A nanobody against a Chryseobacterium DUF7674 protein

The target was a DUF7674 domain-containing protein from Chryseobacterium. Its modelled site lay mostly on helices, with a small contribution from loop residues, and mixed aromatic and aliphatic side chains with polar and charged ones.

Target sequence: MTRTYIINQIDAVFDLLVSDSSYLKKKWSKYYNTEYKDNCERLLYFDMMAISAFIIKLFQKKKSKALQSFFDKVEIILNDADSEVKNLILAGLIEGIQQICPYKKIDMRYEFDTWLSPLTKKHWDKLTGFYKFD

Starting nanobody (VHH) sequence: EVQLLESGGGEVQPGGSLRLSCAASGFTGPVLLMSWYRQAPGKQREWVSHIKGSGSTAYAESVKGRFTISRDNAKNTLYLQMSSLRAEDTAVYYCARLYLTEDGVPPVWGQGTLVTVKP

A model of the two together, with the target as the first chain:
Amino acid sequence: MTRTYIINQIDAVFDLLVSDSSYLKKKWSKYYNTEYKDNCERLLYFDMMAISAFIIKLFQKKKSKALQSFFDKVEIILNDADSEVKNLILAGLIEGIQQICPYKKIDMRYEFDTWLSPLTKKHWDKLTGFYKFD
Amino acid sequence: EVQLLESGGGEVQPGGSLRLSCAASGFTGPVLLMSWYRQAPGKQREWVSHIKGSGSTAYAESVKGRFTISRDNAKNTLYLQMSSLRAEDTAVYYCARLYLTEDGVPPVWGQGTLVTVKP
């Protein structure tokens, strides 16, 4: 049985994630208009990788308030979402941020801790276990 | 310029097997996500499987247990081993890669390879 997503529920997740940052809204809108101009199919893991890259950019620019607002929303989603949205956040967004960290010399074990609320931190640490450290 | 070229498609009977390949050429900076998608006639393109830079894999429910994604980093090639093929697996199969660049993580798509499962 092929799984079917309701697109309006997924768009609400993306809208919430970018809602408090003009930077994130602008970058998300540009990405969406570029990637979905001629193709109606949503590529949700690509979408989450794009958001992950935007978050890394905010980190590099030391935009702590924007990062805190973003991760506050991640915590809300993780507490309230069904299993499919939760998986998109964990396997898409969180793992996406973690995948970029080594290439940007960011230590995923510690450098995001300030912004992570308890449920997000729990999942973040579990996913960090897929990586090896010296 | 990165280019992706799929191969290995063809006609096969139900229950048969095929192995798809996706060879990359050109600039190949850090690869964050490698994926297989498919599109059946008259339908939207759907996700089949991905493998991350970490080596972690995931599969759509419709293909779990029958398809295996893998990669050979030395050959810059992505594979999809398909077994127990069914009529509903008939589609054009596309590979895609997300590369980390200074400007983001743009996707690069292949042109596709046709898999036909016929009685």

Every complex was modelled, and every binding outcome was a prediction rather than a measurement. Residues are numbered sequentially along each chain, not by an antibody scheme. All mutations were made in the binder, each time on the running best, beginning with a design that had no reliable pose on the target.

Trial 1. Mutating proline 106 to valine in CDR3 made predicted binding much stronger. The binder could now be placed on the target, although Val106 itself made no consistent contact. Proline restricts the backbone, so its removal may have let the loop adopt a shape that suited the site. The mutation was carried forward.

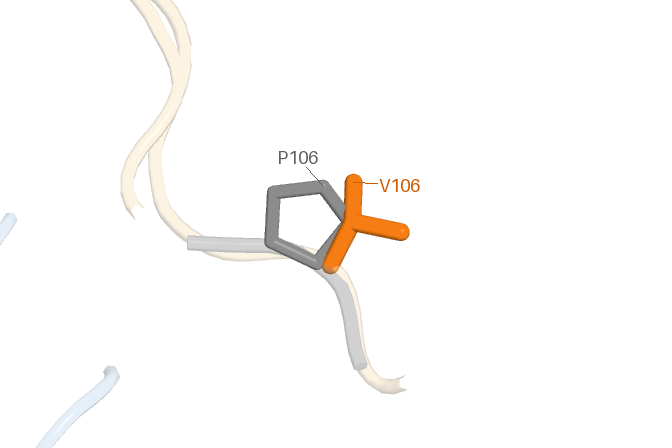
Proline 106 to valine, with the old side chain in gray and the new in orange; target residues, blue in close-ups, are too distant to appear here. Here and below, any dashes link polar atoms that lie close in one sampled model; a bond that most other predictions lack is treated as absent in the text.

Trial 2. With lysine 52 to arginine and glycine 55 to glutamate in CDR2, plus leucine 98 to phenylalanine in CDR3, computed binding went down sharply. Arg52 kept the salt bridge to target Glu95 but lost lysine's packing on Met49 and its hydrogen bond to the Ala91 backbone. Phe98 lay against target Phe46 and Met49 as leucine had, and position 55 stayed out of steady contact. Binder Leu32 also lost its contacts with target Gln99 and Ile100. The three effects could not be separated, and the running best stood.

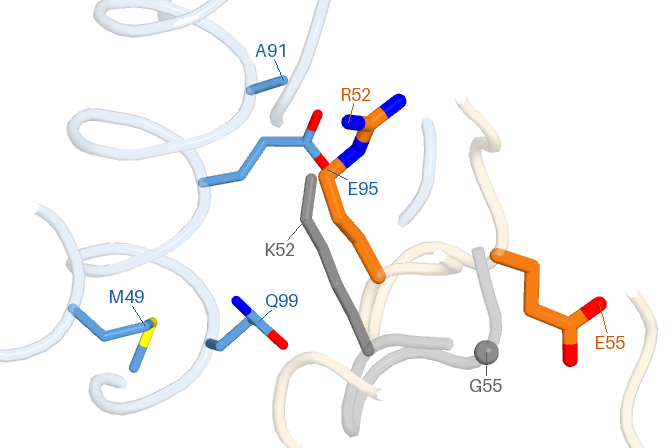
Lysine 52 to arginine and glycine 55 to glutamate, with target Met49, Ala91, Glu95 and Gln99.

Trial 3. Leucine 33 to isoleucine in CDR1, with threonine 101 to isoleucine and glutamate 102 to aspartate in CDR3, gave stronger predicted binding. Where Glu102 had only grazed target Lys57, Asp102 formed a salt bridge with target Lys104, and binder Asp103 gained another with target Lys27. Ile33 stayed against target Phe46 and Met49 but left Tyr45, while position 101 had no lasting contact before or after. Pairing the acidic loop with lysines plausibly helped, though no mutation was isolated. All three entered the running best.

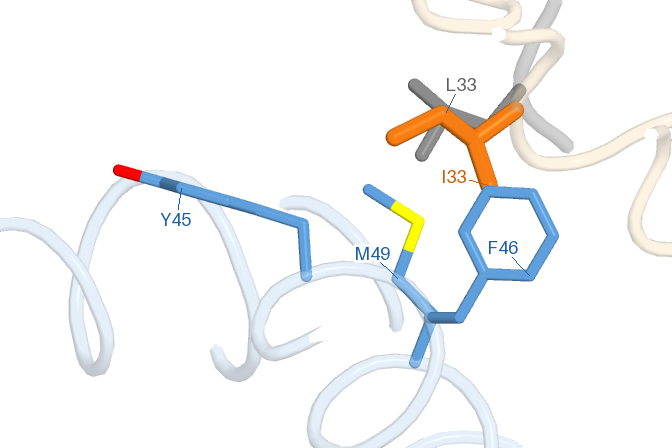
Leucine 33 to isoleucine, beside target Tyr45, Phe46 and Met49.

Trial 4. After proline 30 to isoleucine and leucine 32 to phenylalanine in CDR1, and serine 54 to asparagine in CDR2, computed binding went down. Ile30 rested on target Tyr103 as proline had. Phe32 extended leucine's packing on target Met49 and Ile100 to Gly96 and Gln99, but lost the hydrogen bond from its backbone to Gln99. Asn54 added a hydrogen bond to target Glu95. The extra contacts may not have repaid a poorer seating of CDR1, and the set was dropped.

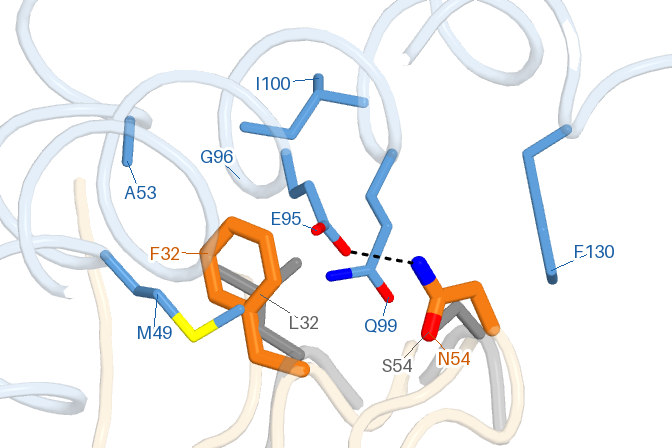
Leucine 32 to phenylalanine and serine 54 to asparagine, with target residues including Met49, Glu95, Gln99 and Ile100.

Trial 5. Lysine 52 to arginine, alone, made predicted binding weaker. Arginine retained the salt bridge to target Glu95 and the bond to the Ala91 backbone, and added hydrogen bonds to the Gly92 backbone and Gln99, but it left Met49. Meanwhile binder Gly53 and Ser54 lost their backbone bonds to target Gln99, and binder Leu32 came off target Ile100. In this background, the broader guanidinium group seemed to gain bonds at its neighbours' expense. Lysine stayed.

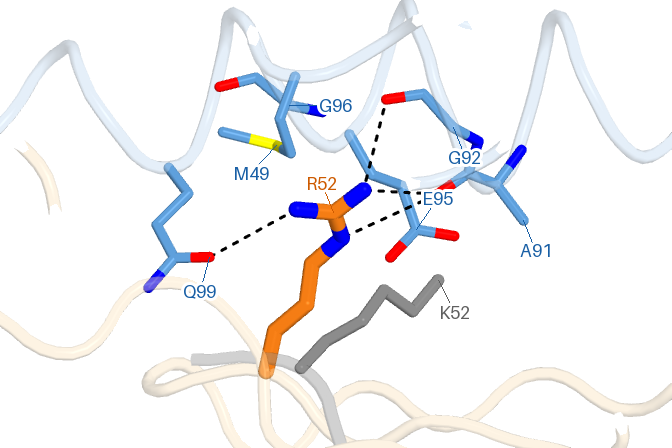
Lysine 52 to arginine, among target Met49, Ala91, Gly92, Glu95 and Gln99.

Trial 6. Combining glycine 29 to leucine in CDR1, glycine 53 to proline in CDR2 and valine 106 to proline left predicted binding far weaker. No dependable pose remained, so new contacts could not be read. Of the three original residues, only Gly53 had steadily engaged the target, through a backbone hydrogen bond to Gln99 that a rigid proline could disrupt. Restoring Pro106 also undid trial 1, making either proline a plausible cause. Nothing was kept.

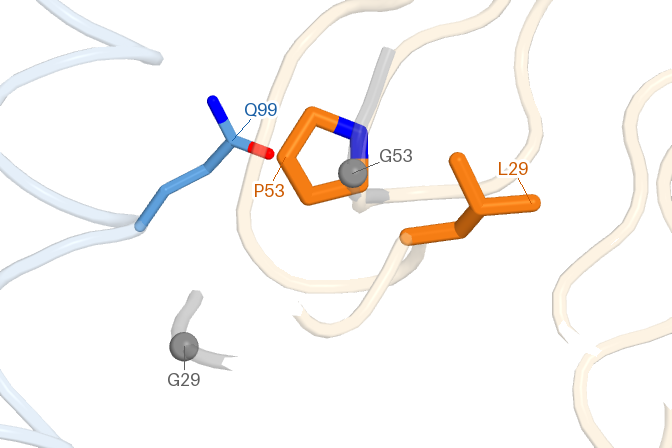
Glycine 53 to proline and glycine 29 to leucine, overlaid on the earlier design's pose, with target Gln99.

Trial 7. When leucine 98 to phenylalanine was made by itself, computed binding went down steeply. The ring met the same target residues as leucine, Phe46 and Met49. In CDR1, however, Leu32 lost its backbone bond to target Gln99 and its packing on Ile100, and binder Ile33 parted from target Met49. The larger side chain probably unsettled the fit around this hydrophobic patch, which could also account for trial 2. Leucine was retained.

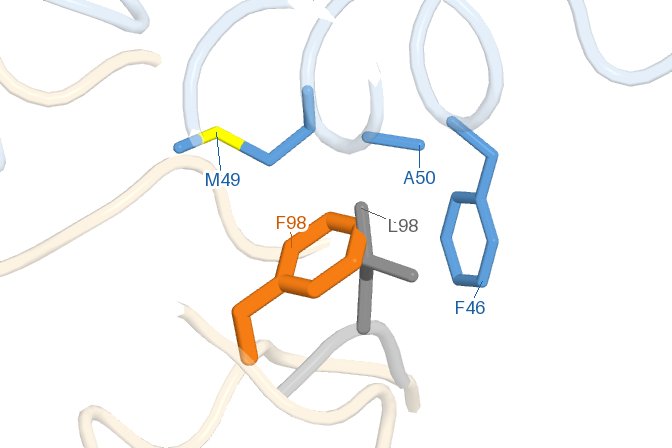
Leucine 98 to phenylalanine, near target Phe46, Met49 and Ala50.

Trial 8. Isoleucine 33 to tyrosine, with lysine 52 to arginine and serine 56 to asparagine in CDR2, produced much weaker predicted binding. Tyr33 added contact with target Tyr45. Asn56 hydrogen-bonded to target Glu95, which serine had only brushed, and reached Phe130. Yet position 52 lost its salt bridge to target Glu95, and binder Val105 and Pro107 left target Tyr31 and Glu35, respectively. Added bulk in the first two loops may have disturbed CDR3, and the running best was unchanged.

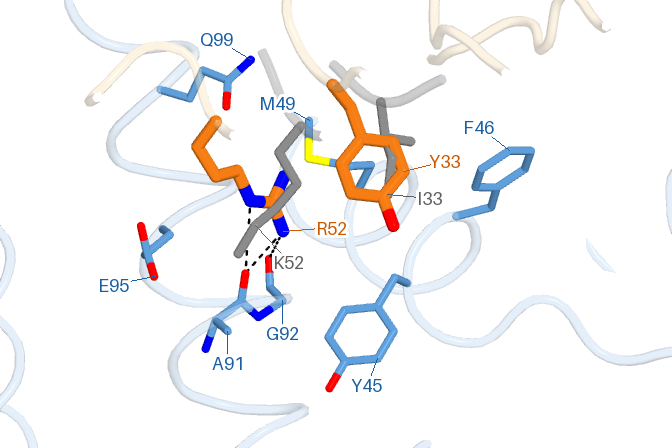
Lysine 52 to arginine and isoleucine 33 to tyrosine, with target residues including Tyr45, Phe46, Met49 and Glu95.

Trial 9. With leucine 32 to phenylalanine as the only mutation, predicted binding was far weaker. Phe32 packed against target Met49, Gln99 and Ile100 but again lacked leucine's backbone bond to Gln99. Binder Lys52 lost its salt bridge to target Glu95, and binder Ser54 its backbone bond to target Gln99, suggesting that the ring displaced nearby polar contacts. The milder drop in trial 4 implied that the accompanying mutations there had partly compensated. The variant was set aside.

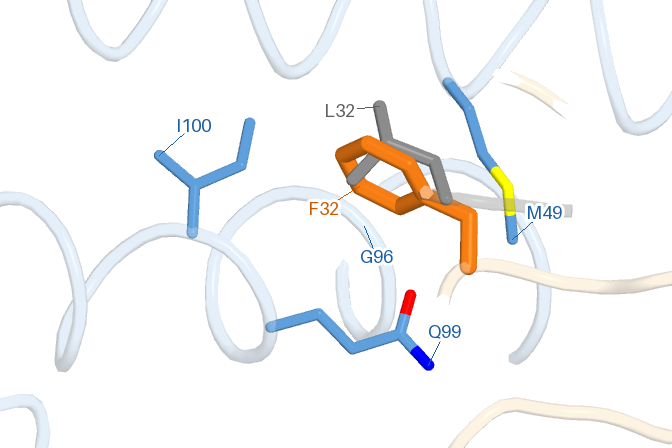
Leucine 32 to phenylalanine, beside target Met49, Gly96, Gln99 and Ile100.

Trial 10. Isoleucine 33 to phenylalanine sent computed binding down sharply. The ring kept target Phe46 but exchanged Met49 for Tyr45 and Gln99. The backbone bond to target Gln99 passed from binder Leu32 to Phe33, while binder Leu32 and Lys52 lost their packing on target Ile100 and Met49, respectively. CDR1 appeared to have resettled around the larger residue, and new polar contacts elsewhere did not make up for it. Isoleucine remained.

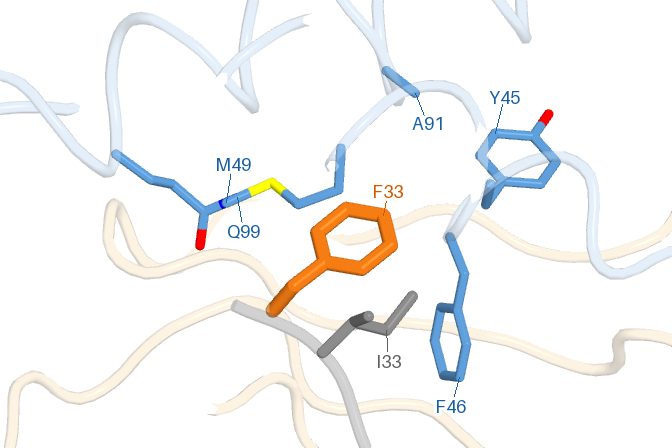
Isoleucine 33 to phenylalanine, with target Tyr45, Phe46, Met49, Ala91 and Gln99.

Trial 11. With glycine 29 to leucine and methionine 34 to glutamate in CDR1, plus lysine 52 to arginine, computed binding went up. Neither CDR1 position had a steady target contact before or after. Arg52 packed against target Ala91 in place of lysine's hydrogen bond and, unlike the earlier arginines, preserved both the Met49 contact and the Glu95 salt bridge. Binder Leu32 gained packing on target Gln99, although binder Ser54 lost its bond there. Because arginine alone had been unfavourable, one or both CDR1 mutations probably helped indirectly, in a way the contacts did not reveal. All three were carried forward.

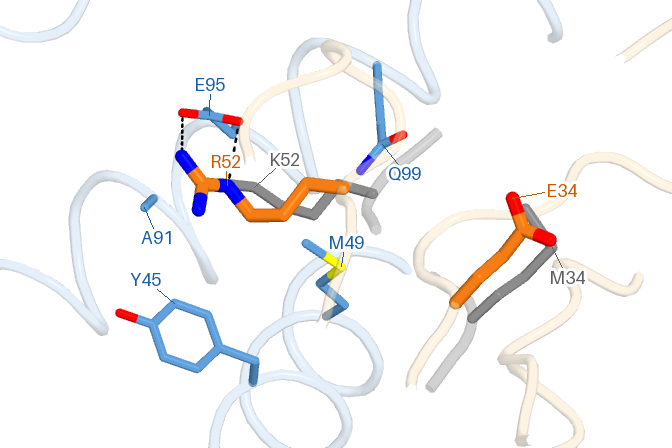
Lysine 52 to arginine and methionine 34 to glutamate, with target Tyr45, Met49, Ala91, Glu95 and Gln99.

Trial 12. Leucine 32 to phenylalanine, isoleucine 33 to phenylalanine and glycine 55 to glutamate together made predicted binding much weaker. The rings added target Gly96 and Tyr45 to their contacts, while Glu55 found no steady partner. Position 32 lost its backbone bond to target Gln99, and binder Ser35 and Arg52 came away from target Phe46 and Met49, respectively. Each ring had been costly alone, so their bulk was the likely cause. None of the mutations was adopted.

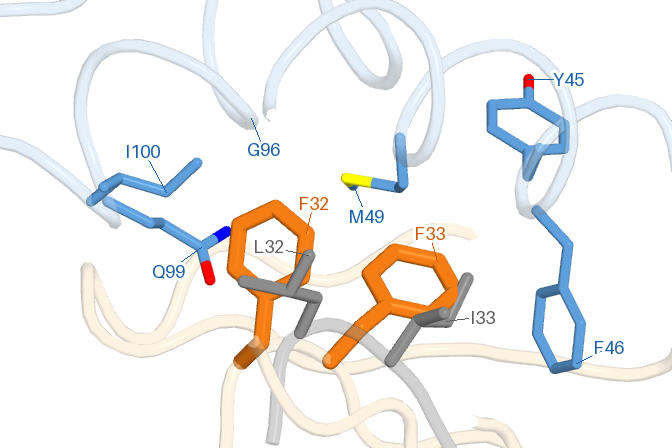
Leucine 32 and isoleucine 33 each to phenylalanine, with target residues including Tyr45, Phe46, Met49 and Gln99.

Trial 13. Leucine 98 to phenylalanine, now on the running best from trial 11, brought computed binding down a long way. Both side chains touched target Phe46, but the binder changed position, taking its Ile33 and Ser35 off that residue and its Arg52 off target Met49. Framework residues Gln44 and Arg45 picked up target Glu41. The ring seemed to compete with other binder residues for room around Phe46, and leucine was kept.

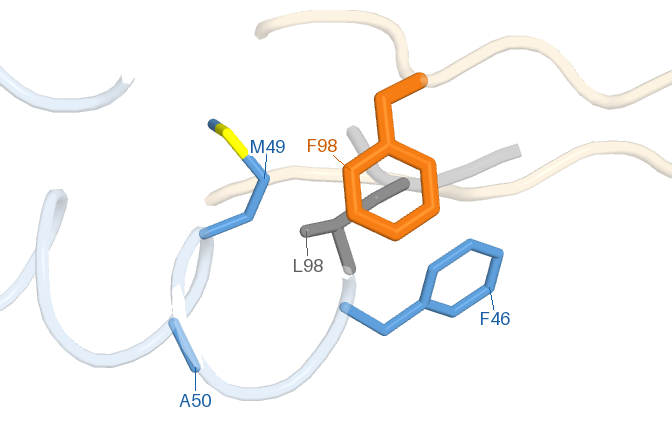
Leucine 98 to phenylalanine, alongside target Phe46, Met49 and Ala50.

Trial 14. On that same background, leucine 32 to phenylalanine gave weaker predicted binding. The pose moved, and Phe32 held the backbone bond to target Gln99 while losing all of leucine's packing on Met49, Gln99 and Ile100. Binder Ile33 and Ser35 also left target Phe46. Across its variants, phenylalanine managed either the packing or the bond, whereas leucine could supply both. The running best stood.

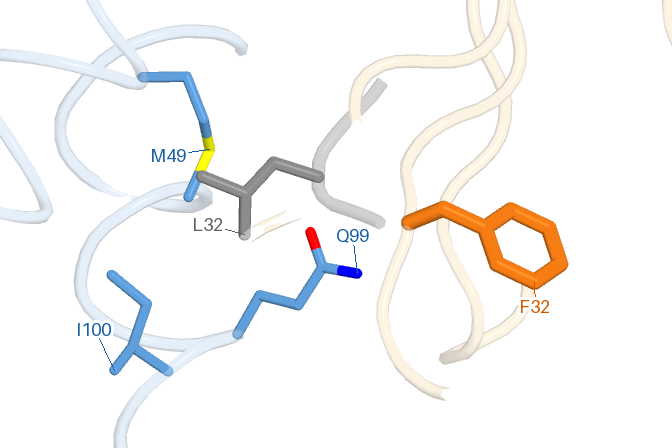
Leucine 32 to phenylalanine, with target Met49, Gln99 and Ile100.

Trial 15. After proline 107 to aspartate in CDR3, predicted binding was far weaker. Proline had rested against target Glu35 and Phe46. Aspartate still touched Phe46 but placed a negative charge close to Glu35, making repulsion a likely explanation. Binder Arg52 also lost its packing on target Met49 and Ala91, and binder Ser54 its hydrogen bond to target Glu95. The mutation was discarded.

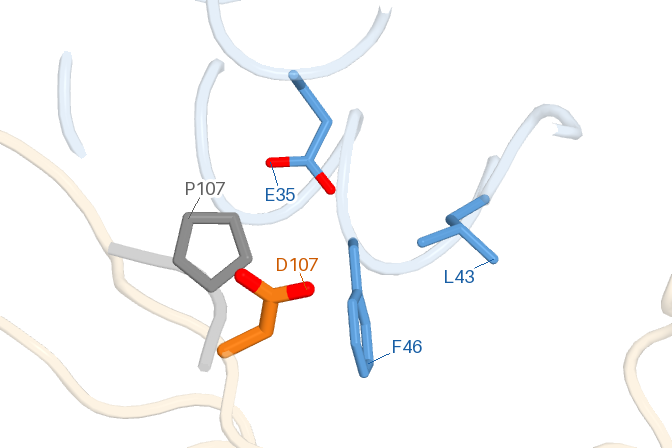
Proline 107 to aspartate, near target Glu35, Leu43 and Phe46.

Trial 16. With arginine 52 to lysine, glycine 53 to glutamate and, in CDR3, valine 105 to tyrosine, computed binding went down greatly. In an altered pose, Lys52 lacked arginine's salt bridge to target Glu95, while Glu53 hydrogen-bonded to target Tyr103. Valine had packed against target Tyr31 and Ala50; tyrosine bonded to Tyr31 and the Phe46 backbone and spread over Phe46, Met49 and Ala50. It may have crowded out binder Ile33 and Ser35, both of which lost target Phe46, but its effect was not isolated. The set was not kept.

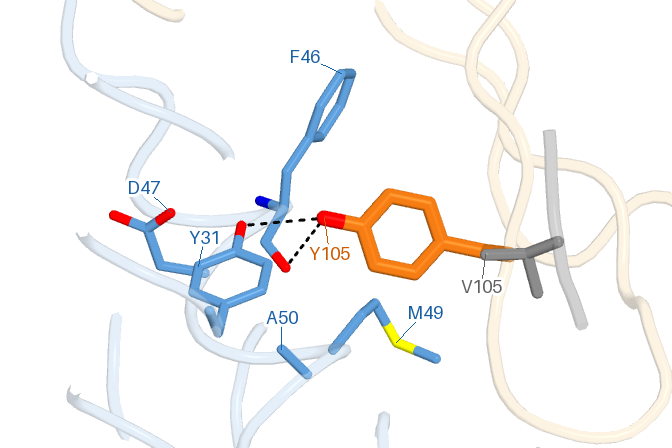
Valine 105 to tyrosine, with the old binder overlaid on the new pose, near target Tyr31, Phe46, Met49 and Ala50.

Trial 17. Leucine 29 to aspartate, glycine 55 to glutamate and proline 107 to alanine resulted in much weaker predicted binding. Positions 29 and 55 remained without steady contacts. The smaller Ala107 kept target Phe46 but lost Glu35, and binder Ile33 lost both target Phe46 and Met49. Proline's shape may have supported the interface, although indirect effects of the two new acids could not be excluded. The running best did not change.

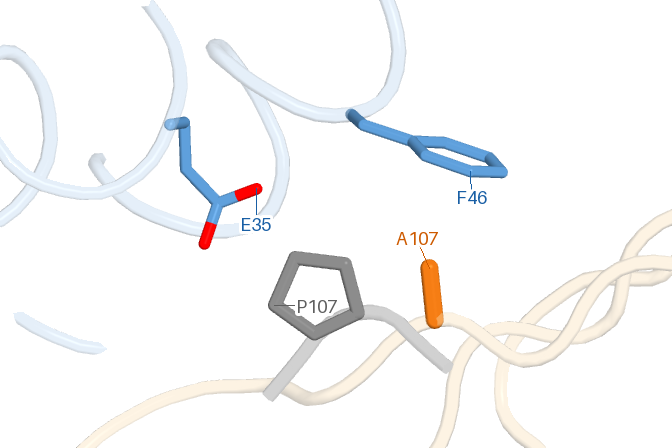
Proline 107 to alanine, beside target Glu35 and Phe46.

The best design overall came from trial 11, with a confidently modelled interface and far stronger predicted binding than the start. It carried Val106 from trial 1; Ile33, Ile101 and Asp102 from trial 3; and Leu29, Glu34 and Arg52 from trial 11.

Final sequence: EVQLLESGGGEVQPGGSLRLSCAASGFTLPVLIESWYRQAPGKQREWVSHIRGSGSTAYAESVKGRFTISRDNAKNTLYLQMSSLRAEDTAVYYCARLYLIDDGVVPVWGQGTLVTVKP

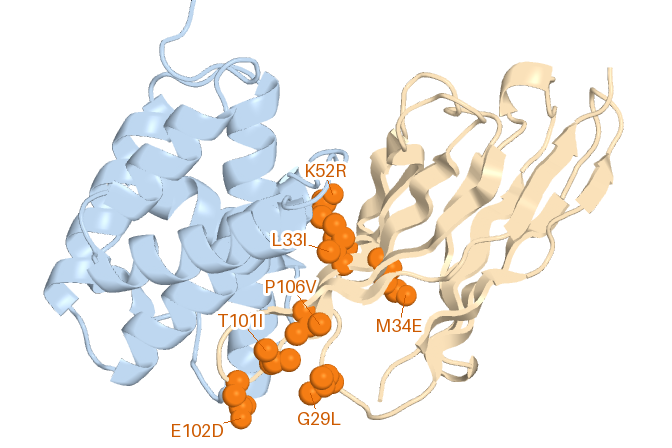
The whole final complex, with the target in pale blue, the binder in pale orange and side chains that differ from the start as orange spheres.

The predictions favoured a binder that surrounded target Phe46 and Met49 with small or medium, mostly aliphatic side chains. Binder Ile33, Ser35, Ala96, Leu98 and Pro107 shared target Phe46, while binder Leu32 spanned target Met49 and Ile100 and bonded through its backbone to Gln99. Around this centre, binder Val105 met target Tyr31 and Ala50, and framework Tyr37 and Trp109 covered target Leu43. The favoured polar contacts were a basic residue at binder position 52 paired with target Glu95, and CDR3 aspartate paired with target lysine, Asp103 with Lys27 in the final model. Arginine at 52 came out ahead only in the company of Leu29 and Glu34.

The predictions argued against aromatic rings at binder positions 32, 33 and 98, an acid at 107 beside target Glu35, and proline at 106. Glutamate at binder position 55 appeared only in unfavourable combinations, so its own effect stayed unknown. On this target, computed binding generally fared better with a preserved fit around Phe46, Met49 and Gln99 than with larger side chains that reached more residues.